The target is a 4'-phosphopantetheinyl transferase family protein from Pseudoflavonifractor phocaeensis.

Target sequence: MGADRIPAAIFRAPFSEGGPGSHALLLRAASRYSGLSPAALGELRTGPWGKPSFSQVPSLHFSLTHSGQWWLCAFASVPLGLDLQIHRSHADPGRLSRRFFHPREDAWLAQNRYRDFFDVWCAKESWVKYTGHGFFDDPATFSVVDEAGNFPALEGVRLRLLPFAPGYSLCLCAREETVVEWHDL

Starting minibinder sequence: MDAFREWLKRLRDSSDDPEIRDLVRKGFRLLEMIEQFAESLGDDNSSSVQEFRQDLRQVKARINKILREQR

The two are predicted to dock like this:
Amino acid sequence: MGADRIPAAIFRAPFSEGGPGSHALLLRAASRYSGLSPAALGELRTGPWGKPSFSQVPSLHFSLTHSGQWWLCAFASVPLGLDLQIHRSHADPGRLSRRFFHPREDAWLAQNRYRDFFDVWCAKESWVKYTGHGFFDDPATFSVVDEAGNFPALEGVRLRLLPFAPGYSLCLCAREETVVEWHDL
Amino acid sequence: MDAFREWLKRLRDSSDDPEIRDLVRKGFRLLEMIEQFAESLGDDNSSSVQEFRQDLRQVKARINKILREQR
């Protein structure tokens, strides 16, 4: 079991208006992860649901996210979803949850005055990115929490809240066998 | 966004095609999410808001494909 671990390499970089754009950062991170030049990676192609892939290396799975001051991208040999969300003090999480989340999620979040809203949001986003269907599937129609507020495993896939930085939520959706490896870009 | 919303309204009022009607509902839902999350998040560079906008472009492209095939 331990010998069957699959790396999930998460690259992180500062993200600011004066710095490199998201596409440039993606190419740098993908090249470092794969050892391939941008030419060898090929063009970014969009699947039928909008999920991007490198045309010459479709087995290179990745999930890109940026929020606030940070850009992240996870890479693996298996599908994954990664989402980063800065906590905004003026957000109205109760309004968003009641309008857009599954009733089970809203009921659970309401117990603690929506303290964990961004964690649930990140988990939902990471799941949607893992499936690759975007928000064509209405987020109110599925729940990432069970009745106890835990993130249940689904067919060997886990939602894992990862420590990152104060005021941020970060969630990885991937197979149970994946092991996070951090890289600074 | 205002022009796209008006376009969806015209399609809703004029089309009986079930596939178009489903896409129009999804389009309105996505517009609502963009508006509500942009207000709450306050971060125009958030990848989540950009992903909603990408999904909206896919809705538009799919509707336009159906309309071209019906001509």
């Amino acid at each position: 079991m331990g010998a069957d671990r699959i790396p999930a390499a998460i690259f992180r970089a500062p993200f600011s208006e004066g710095g490199p754009g998201s596409h440039a950062l993606l190419l740098r991170a993908a090249s470092r992860y794969s050892g391939l030049s941008p030419a060898a990676l090929g063009e970014l192609r969009t699947g039928p649901w909008g999920k991007p892939s490198f045309s010459q290396v479709p087995s290179l799975h990745f999930s890109l996210t940026h929020s606030g001051q940070w850009w992240l991208c996870a890479f693996a040999s298996v599908p994954l979803g990664l989402d980063l969300q800065i906590h905004r003090s003026h957000a109205d999480p109760g309004r968003l949850s009641r309008r857009f989340f599954h009733p089970r999620e809203d009921a659970w979040l309401a117990q603690n005055r929506y303290r964990d809203f961004f964690d649930v949001w990140c988990a939902k986003e990471s799941w949607v990115k893992y499936t690759g269907h975007g928000f064509f599937d209405d987020p109110a129609t599925f729940s990432v929490v069970d009745e106890a507020g835990n993130f249940p495993a689904l067919e060997g896939v886990r939602l894992r809240l990862l420590p990152f930085a104060p005021g941020y939520s970060l969630c990885l959706c991937a197979r149970e066998e994946t092991v996070v490896e951090w890289h600074d870009l | 966004m205002d022009a796209f919303r008006e376009w969806l309204k015209r399609l809703r009022d004029s089309s009986d095609d079930p596939e178009i009607r489903d896409l129009v509902r999804k389009g309105f839902r996505l517009l609502e999410m963009i508006e509500q999350f942009a207000e709450s998040l306050g971060d125009d560079n958030s990848s989540s808001v950009q992903e909603f906008r990408q999904d909206l472009r896919q809705v538009k492209a799919r509707i336009n494909k159906i309309l071209r095939e019906q001509r």

All structures and binding effects described here are computed predictions, not measurements.

## Round 1: position 40

The substitution S40->Q, in the binder's second helix, is predicted to be neutral. Glutamine keeps serine's packing against target A91 and L96 and reaches target D92, hydrogen bonding to its backbone. This brings no clear gain, and the starting design remains the current lead.

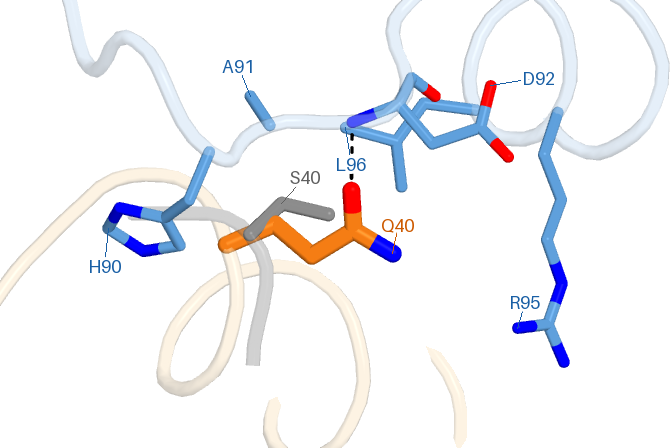
S40->Q near target A91, D92 and L96, with the old side chain gray, the new one orange and target residues blue. Dashes in these pictures mark polar contacts in a single prediction; the discussion ignores those that don't recur across predictions.

## Round 2: positions 30, 48 and 59

Together, L30->Y, S48->D and V59->L leave the modelled interaction about the same. Y30 gains hydrogen bonds to the backbone of target F135 and F136, while L59 largely loses valine's contact with F136. D48 hydrogen bonds to target W121 but brings negative charge near the target's acidic D83 and E125. Gains and losses may cancel, and none is kept.

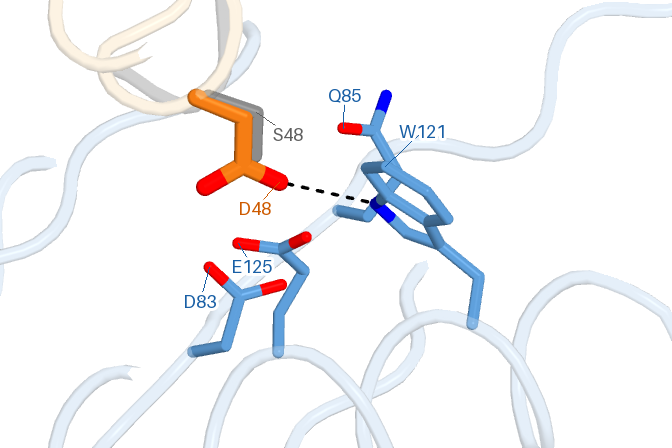
S48->D among target D83, Q85, W121 and E125.

## Round 3: positions 29, 41 and 43

Combining R29->D, L41->W and D43->N is predicted to be deleterious. D29 forms a salt bridge with target R99 but gives up arginine's contacts with target F100 and D138. W41 loses leucine's packing on target F118, and uncharged N43 loses the salt bridge to target R88. Any of these could contribute.

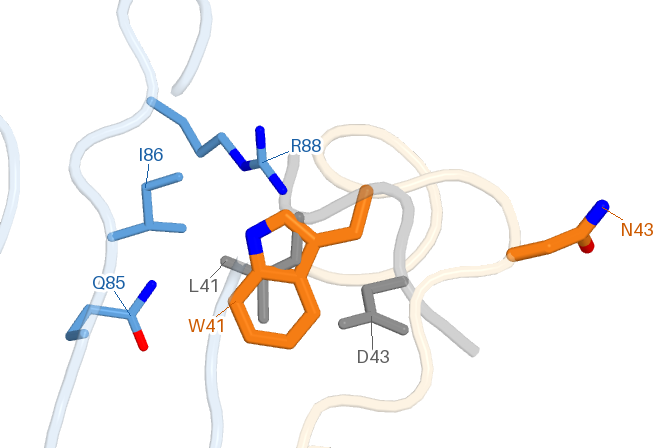
L41->W and D43->N near target Q85 and R88, with the old binder laid onto the new pose.

## Round 4: positions 40 and 46

With S40->Q and S46->N, the modelled interaction gets stronger. Q40 again reaches target D92, and its backbone bonds to target H90. In the binder's loop, S46 only grazes target H66, whereas the longer N46 hydrogen bonds to target S67 and Q85. Since S40->Q alone is neutral, the gain probably comes from N46 or the pairing. Both enter the current lead.

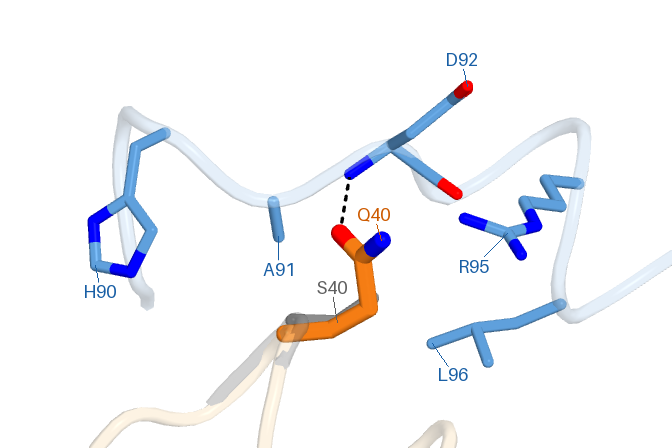
S40->Q beside target H90, A91, D92 and L96.

## Round 5: positions 23 and 62

The pair L23->A and R62->L weakens the modelled interaction. L23 has only a marginal contact with target F136 to lose. R62, in the binder's third helix, lies against target W49 and F136 and hydrogen bonds to the backbone of target P48. Leucine keeps none of this, making position 62 the likelier cause.

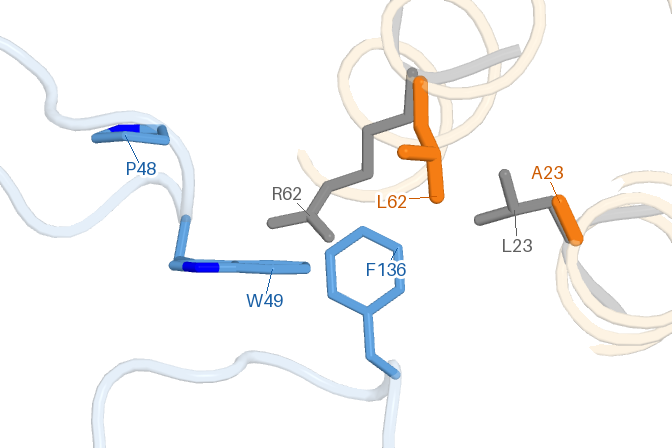
R62->L and L23->A with target P48, W49 and F136.

## Round 6: position 51

E51->H is predicted to be neutral and is not retained. The binder's glutamate forms a salt bridge with target K129 but sits near the like-charged target E125. Histidine gives up the bridge and hydrogen bonds to E125, apparently an even trade.

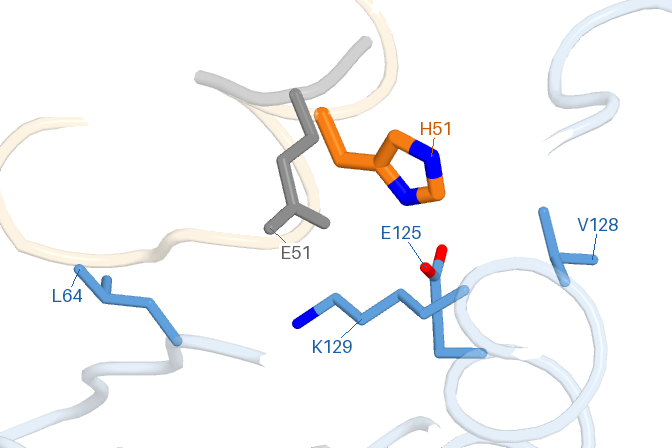
E51->H near target E125, V128 and K129.

## Round 7: positions 29, 41 and 47

The modelled interaction gets much weaker with R29->A, L41->N and S47->A. A29 has no stable contact, N41 loses leucine's packing on target Q85 and F118, and A47 loses serine's hydrogen bonds to target T65 and H66. The binder adopts a different pose, perhaps because three separate anchors go at once.

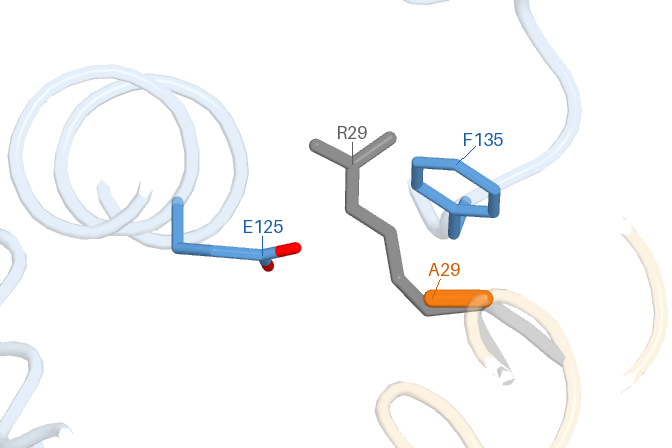
R29->A with target E125 and F135, the old binder laid onto the new pose.

## Round 8: positions 26 and 29

K26->V with R29->H is predicted to be deleterious. V26 still touches target F136 but loses lysine's hydrogen bond to its backbone. H29 retains packing on target F100, without arginine's contacts to target D138 or the R99 backbone. The two effects cannot be separated.

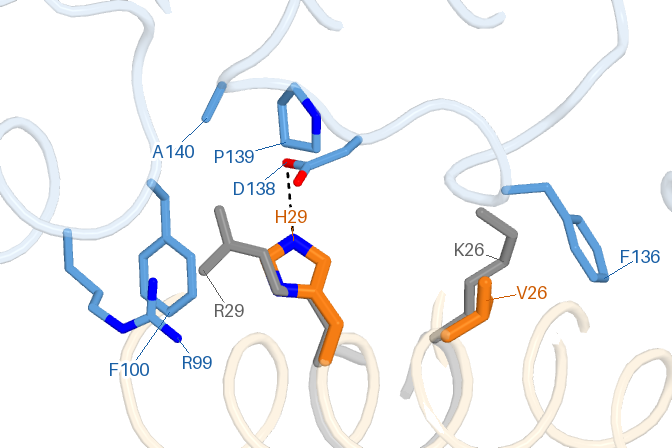
R29->H and K26->V near target R99, F100, F136 and D138.

## Round 9: positions 30, 39 and 62

Introducing L30->N, E39->M and R62->H makes the modelled interaction weaker. Polar N30 loses most of leucine's contact with target F135, while position 39 is peripheral with either residue. H62 reaches target W49 but no longer P48 or F136. Reduced coverage of the target's aromatic rings is a plausible explanation.

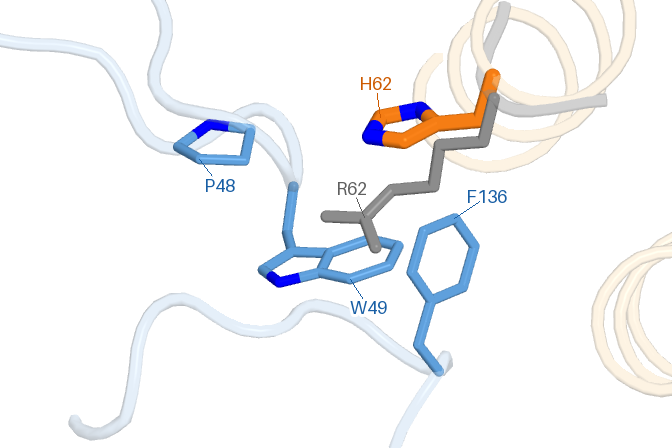
R62->H beside target P48, W49 and F136.

## Round 10: position 29

On its own, R29->G is predicted to be deleterious. The binder loses its packing on target F100 and D138, the salt bridge to D138 and the hydrogen bond to the target's R99 backbone. Glycine may also destabilize the binder's helix.

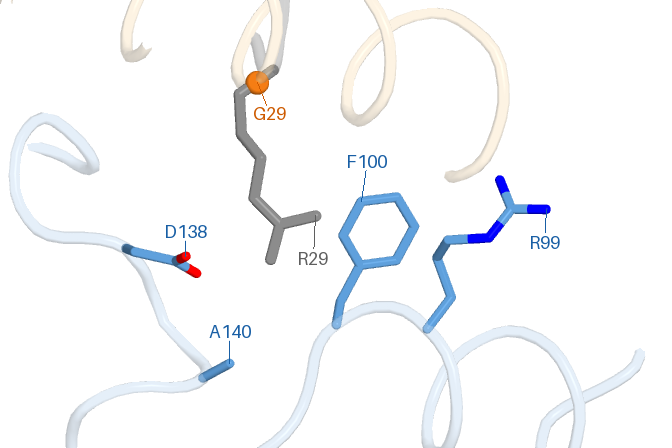
R29->G opposite target R99, F100 and D138.

## Round 11: positions 55 and 58

D55->S and Q58->A produce no clear change in the modelled interaction and are set aside. S55 preserves aspartate's hydrogen bond to the backbone of target F135 and packs on that residue instead of target G134. A58, like glutamine, touches target F136, so the main contacts at both positions survive.

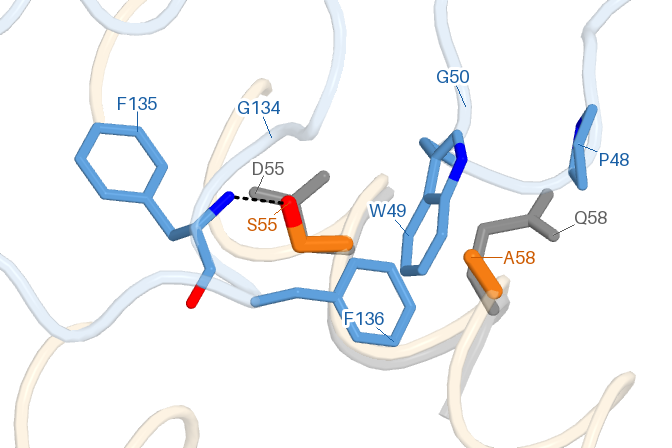
D55->S and Q58->A near target G134, F135 and F136.

## Round 12: position 29

R29->L is predicted to be neutral, and the current lead keeps arginine. Leucine loses the salt bridge and hydrogen bond but still packs on target F100 and D138. None of aspartate, alanine, histidine or glycine maintains both contacts, which suggests that covering this surface matters more than positive charge.

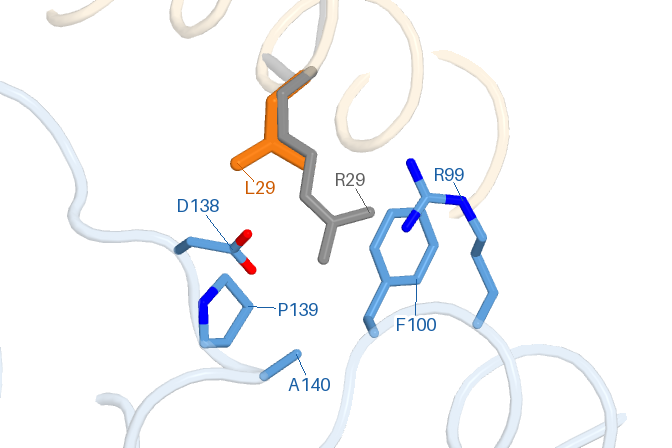
R29->L near target R99, F100 and D138.

## Round 13: positions 47, 52 and 62

The combination of S47->T, F52->Q and R62->L is predicted to be deleterious. T47 keeps a hydroxyl and reproduces serine's bonds to target T65 and H66. Q52 retains phenylalanine's contact with target F135 but not W121, and L62 again has no steady partner. The contacts implicate positions 52 and 62 more than 47.

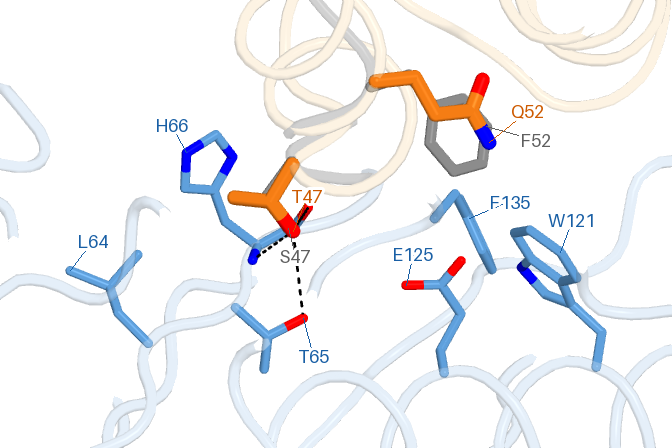
S47->T and F52->Q with target T65, H66, W121 and F135.

## Round 14: positions 50 and 62

With Q50->N and R62->D, the modelled interaction gets weaker. The shorter N50 loses glutamine's hydrogen bond to target H66, and D62 loses arginine's contacts with target P48, W49 and F136. Every design replacing R62 has fared worse, although each also carries other substitutions.

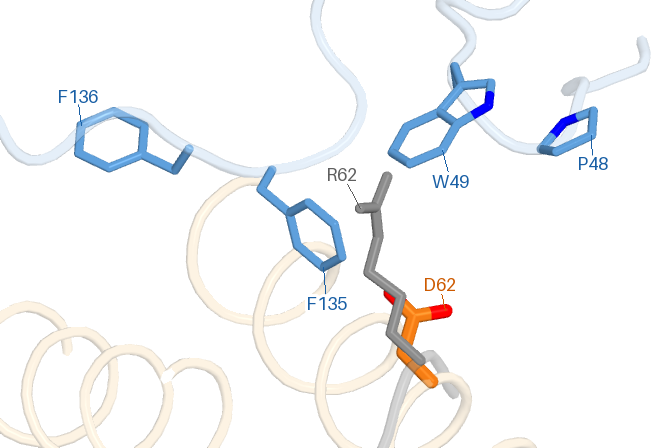
R62->D opposite target P48, W49 and F136.

## Round 15: positions 45, 51 and 52

Together, N45->D, E51->H and F52->I are predicted to be beneficial, and all three join the current lead. D45 keeps asparagine's backbone hydrogen bond to target H66. H51 again trades the salt bridge with target K129 for a hydrogen bond to E125, and now packs on target E125 and F135. I52 stays on F135 but leaves target W121, which binder L41 and S48 now touch. The smaller isoleucine may let histidine settle closer, but no single substitution can be credited.

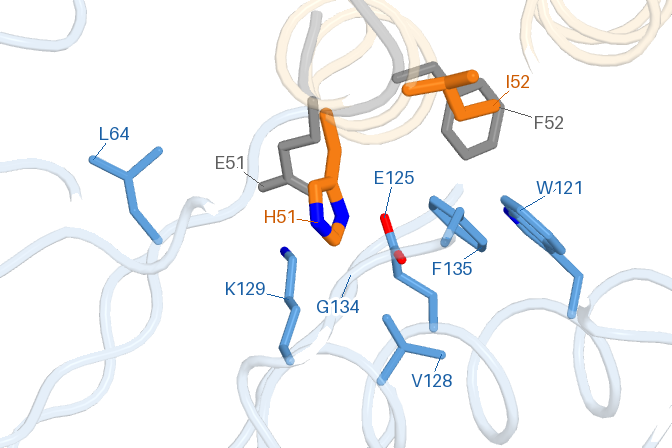
E51->H and F52->I among target W121, E125, K129 and F135.

## Round 16: position 55

D55->S strengthens the modelled interaction and is carried forward. Serine keeps the hydrogen bond to the target's F135 backbone and packs on F135 rather than G134 and F136. Binder Q54 gains contact with target G50, and Q58 with W49 and G50, although R62 loses its bond to target P48. A small, uncharged side chain may let the helix sit closer. The neutral result in round 11 could reflect the accompanying Q58->A or the different lead.

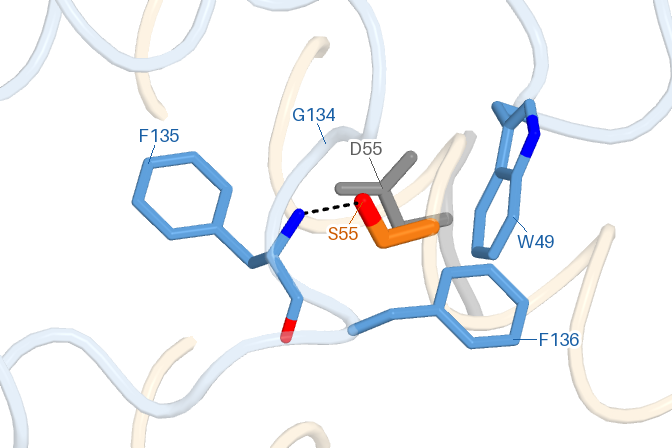
D55->S beside target G134, F135 and F136.

## Round 17: position 54

Q54->T is predicted to be neutral. Threonine rests on target G50 just as glutamine does, so side-chain length seems unimportant here. The current lead is unchanged.

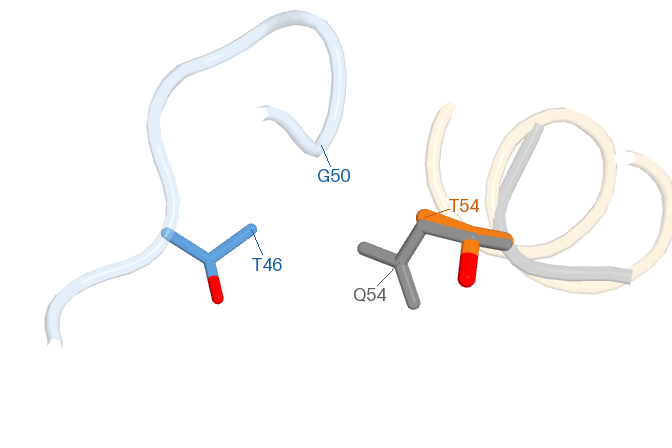
Q54->T near target T46 and G50.

## What the predictions favor

The best design is that of round 16, carrying S40->Q, N45->D, S46->N, E51->H, F52->I and D55->S. Its interface is modelled with confidence, and its predicted binding is much stronger than that of the starting design.

Final sequence: MDAFREWLKRLRDSSDDPEIRDLVRKGFRLLEMIEQFAEQLGDDDNSSVQHIRQSLRQVKARINKILREQR

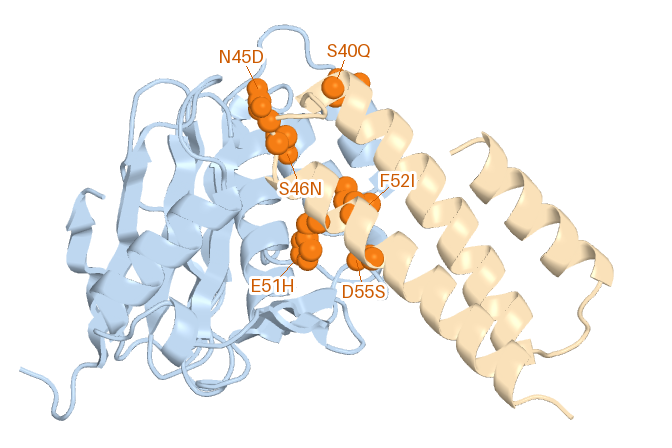
The final complex, with the target pale blue, the binder pale orange and side chains that differ from the start as orange spheres.

The predictions favor nonpolar coverage of the target's L96, F100, F118, W121 and F135, supplied by binder L30, M33, F37, L41 and I52, though M33 and F37 are never varied. Binder position 29 needs a side chain that packs on both target F100 and D138, as arginine and leucine do. A long arginine at binder position 62 appears best suited to target W49 and F136, and its packing seems more important than its hydrogen bond.

Around the binder's loop, the models favor polar groups: N46 reaching target Q85, alongside Q40 at target D92, and a hydroxyl at position 47 for target T65 and H66. In the third helix, they favor histidine facing target E125, when combined with D45 and I52, and a small serine against the target's F135 backbone.

The changes to avoid are glycine at binder position 29 and, on evidence from combined substitutions only, shortening R62, replacing L41 or removing the hydroxyl at position 47. Extra hydrogen bonds alone do not guarantee stronger predicted binding.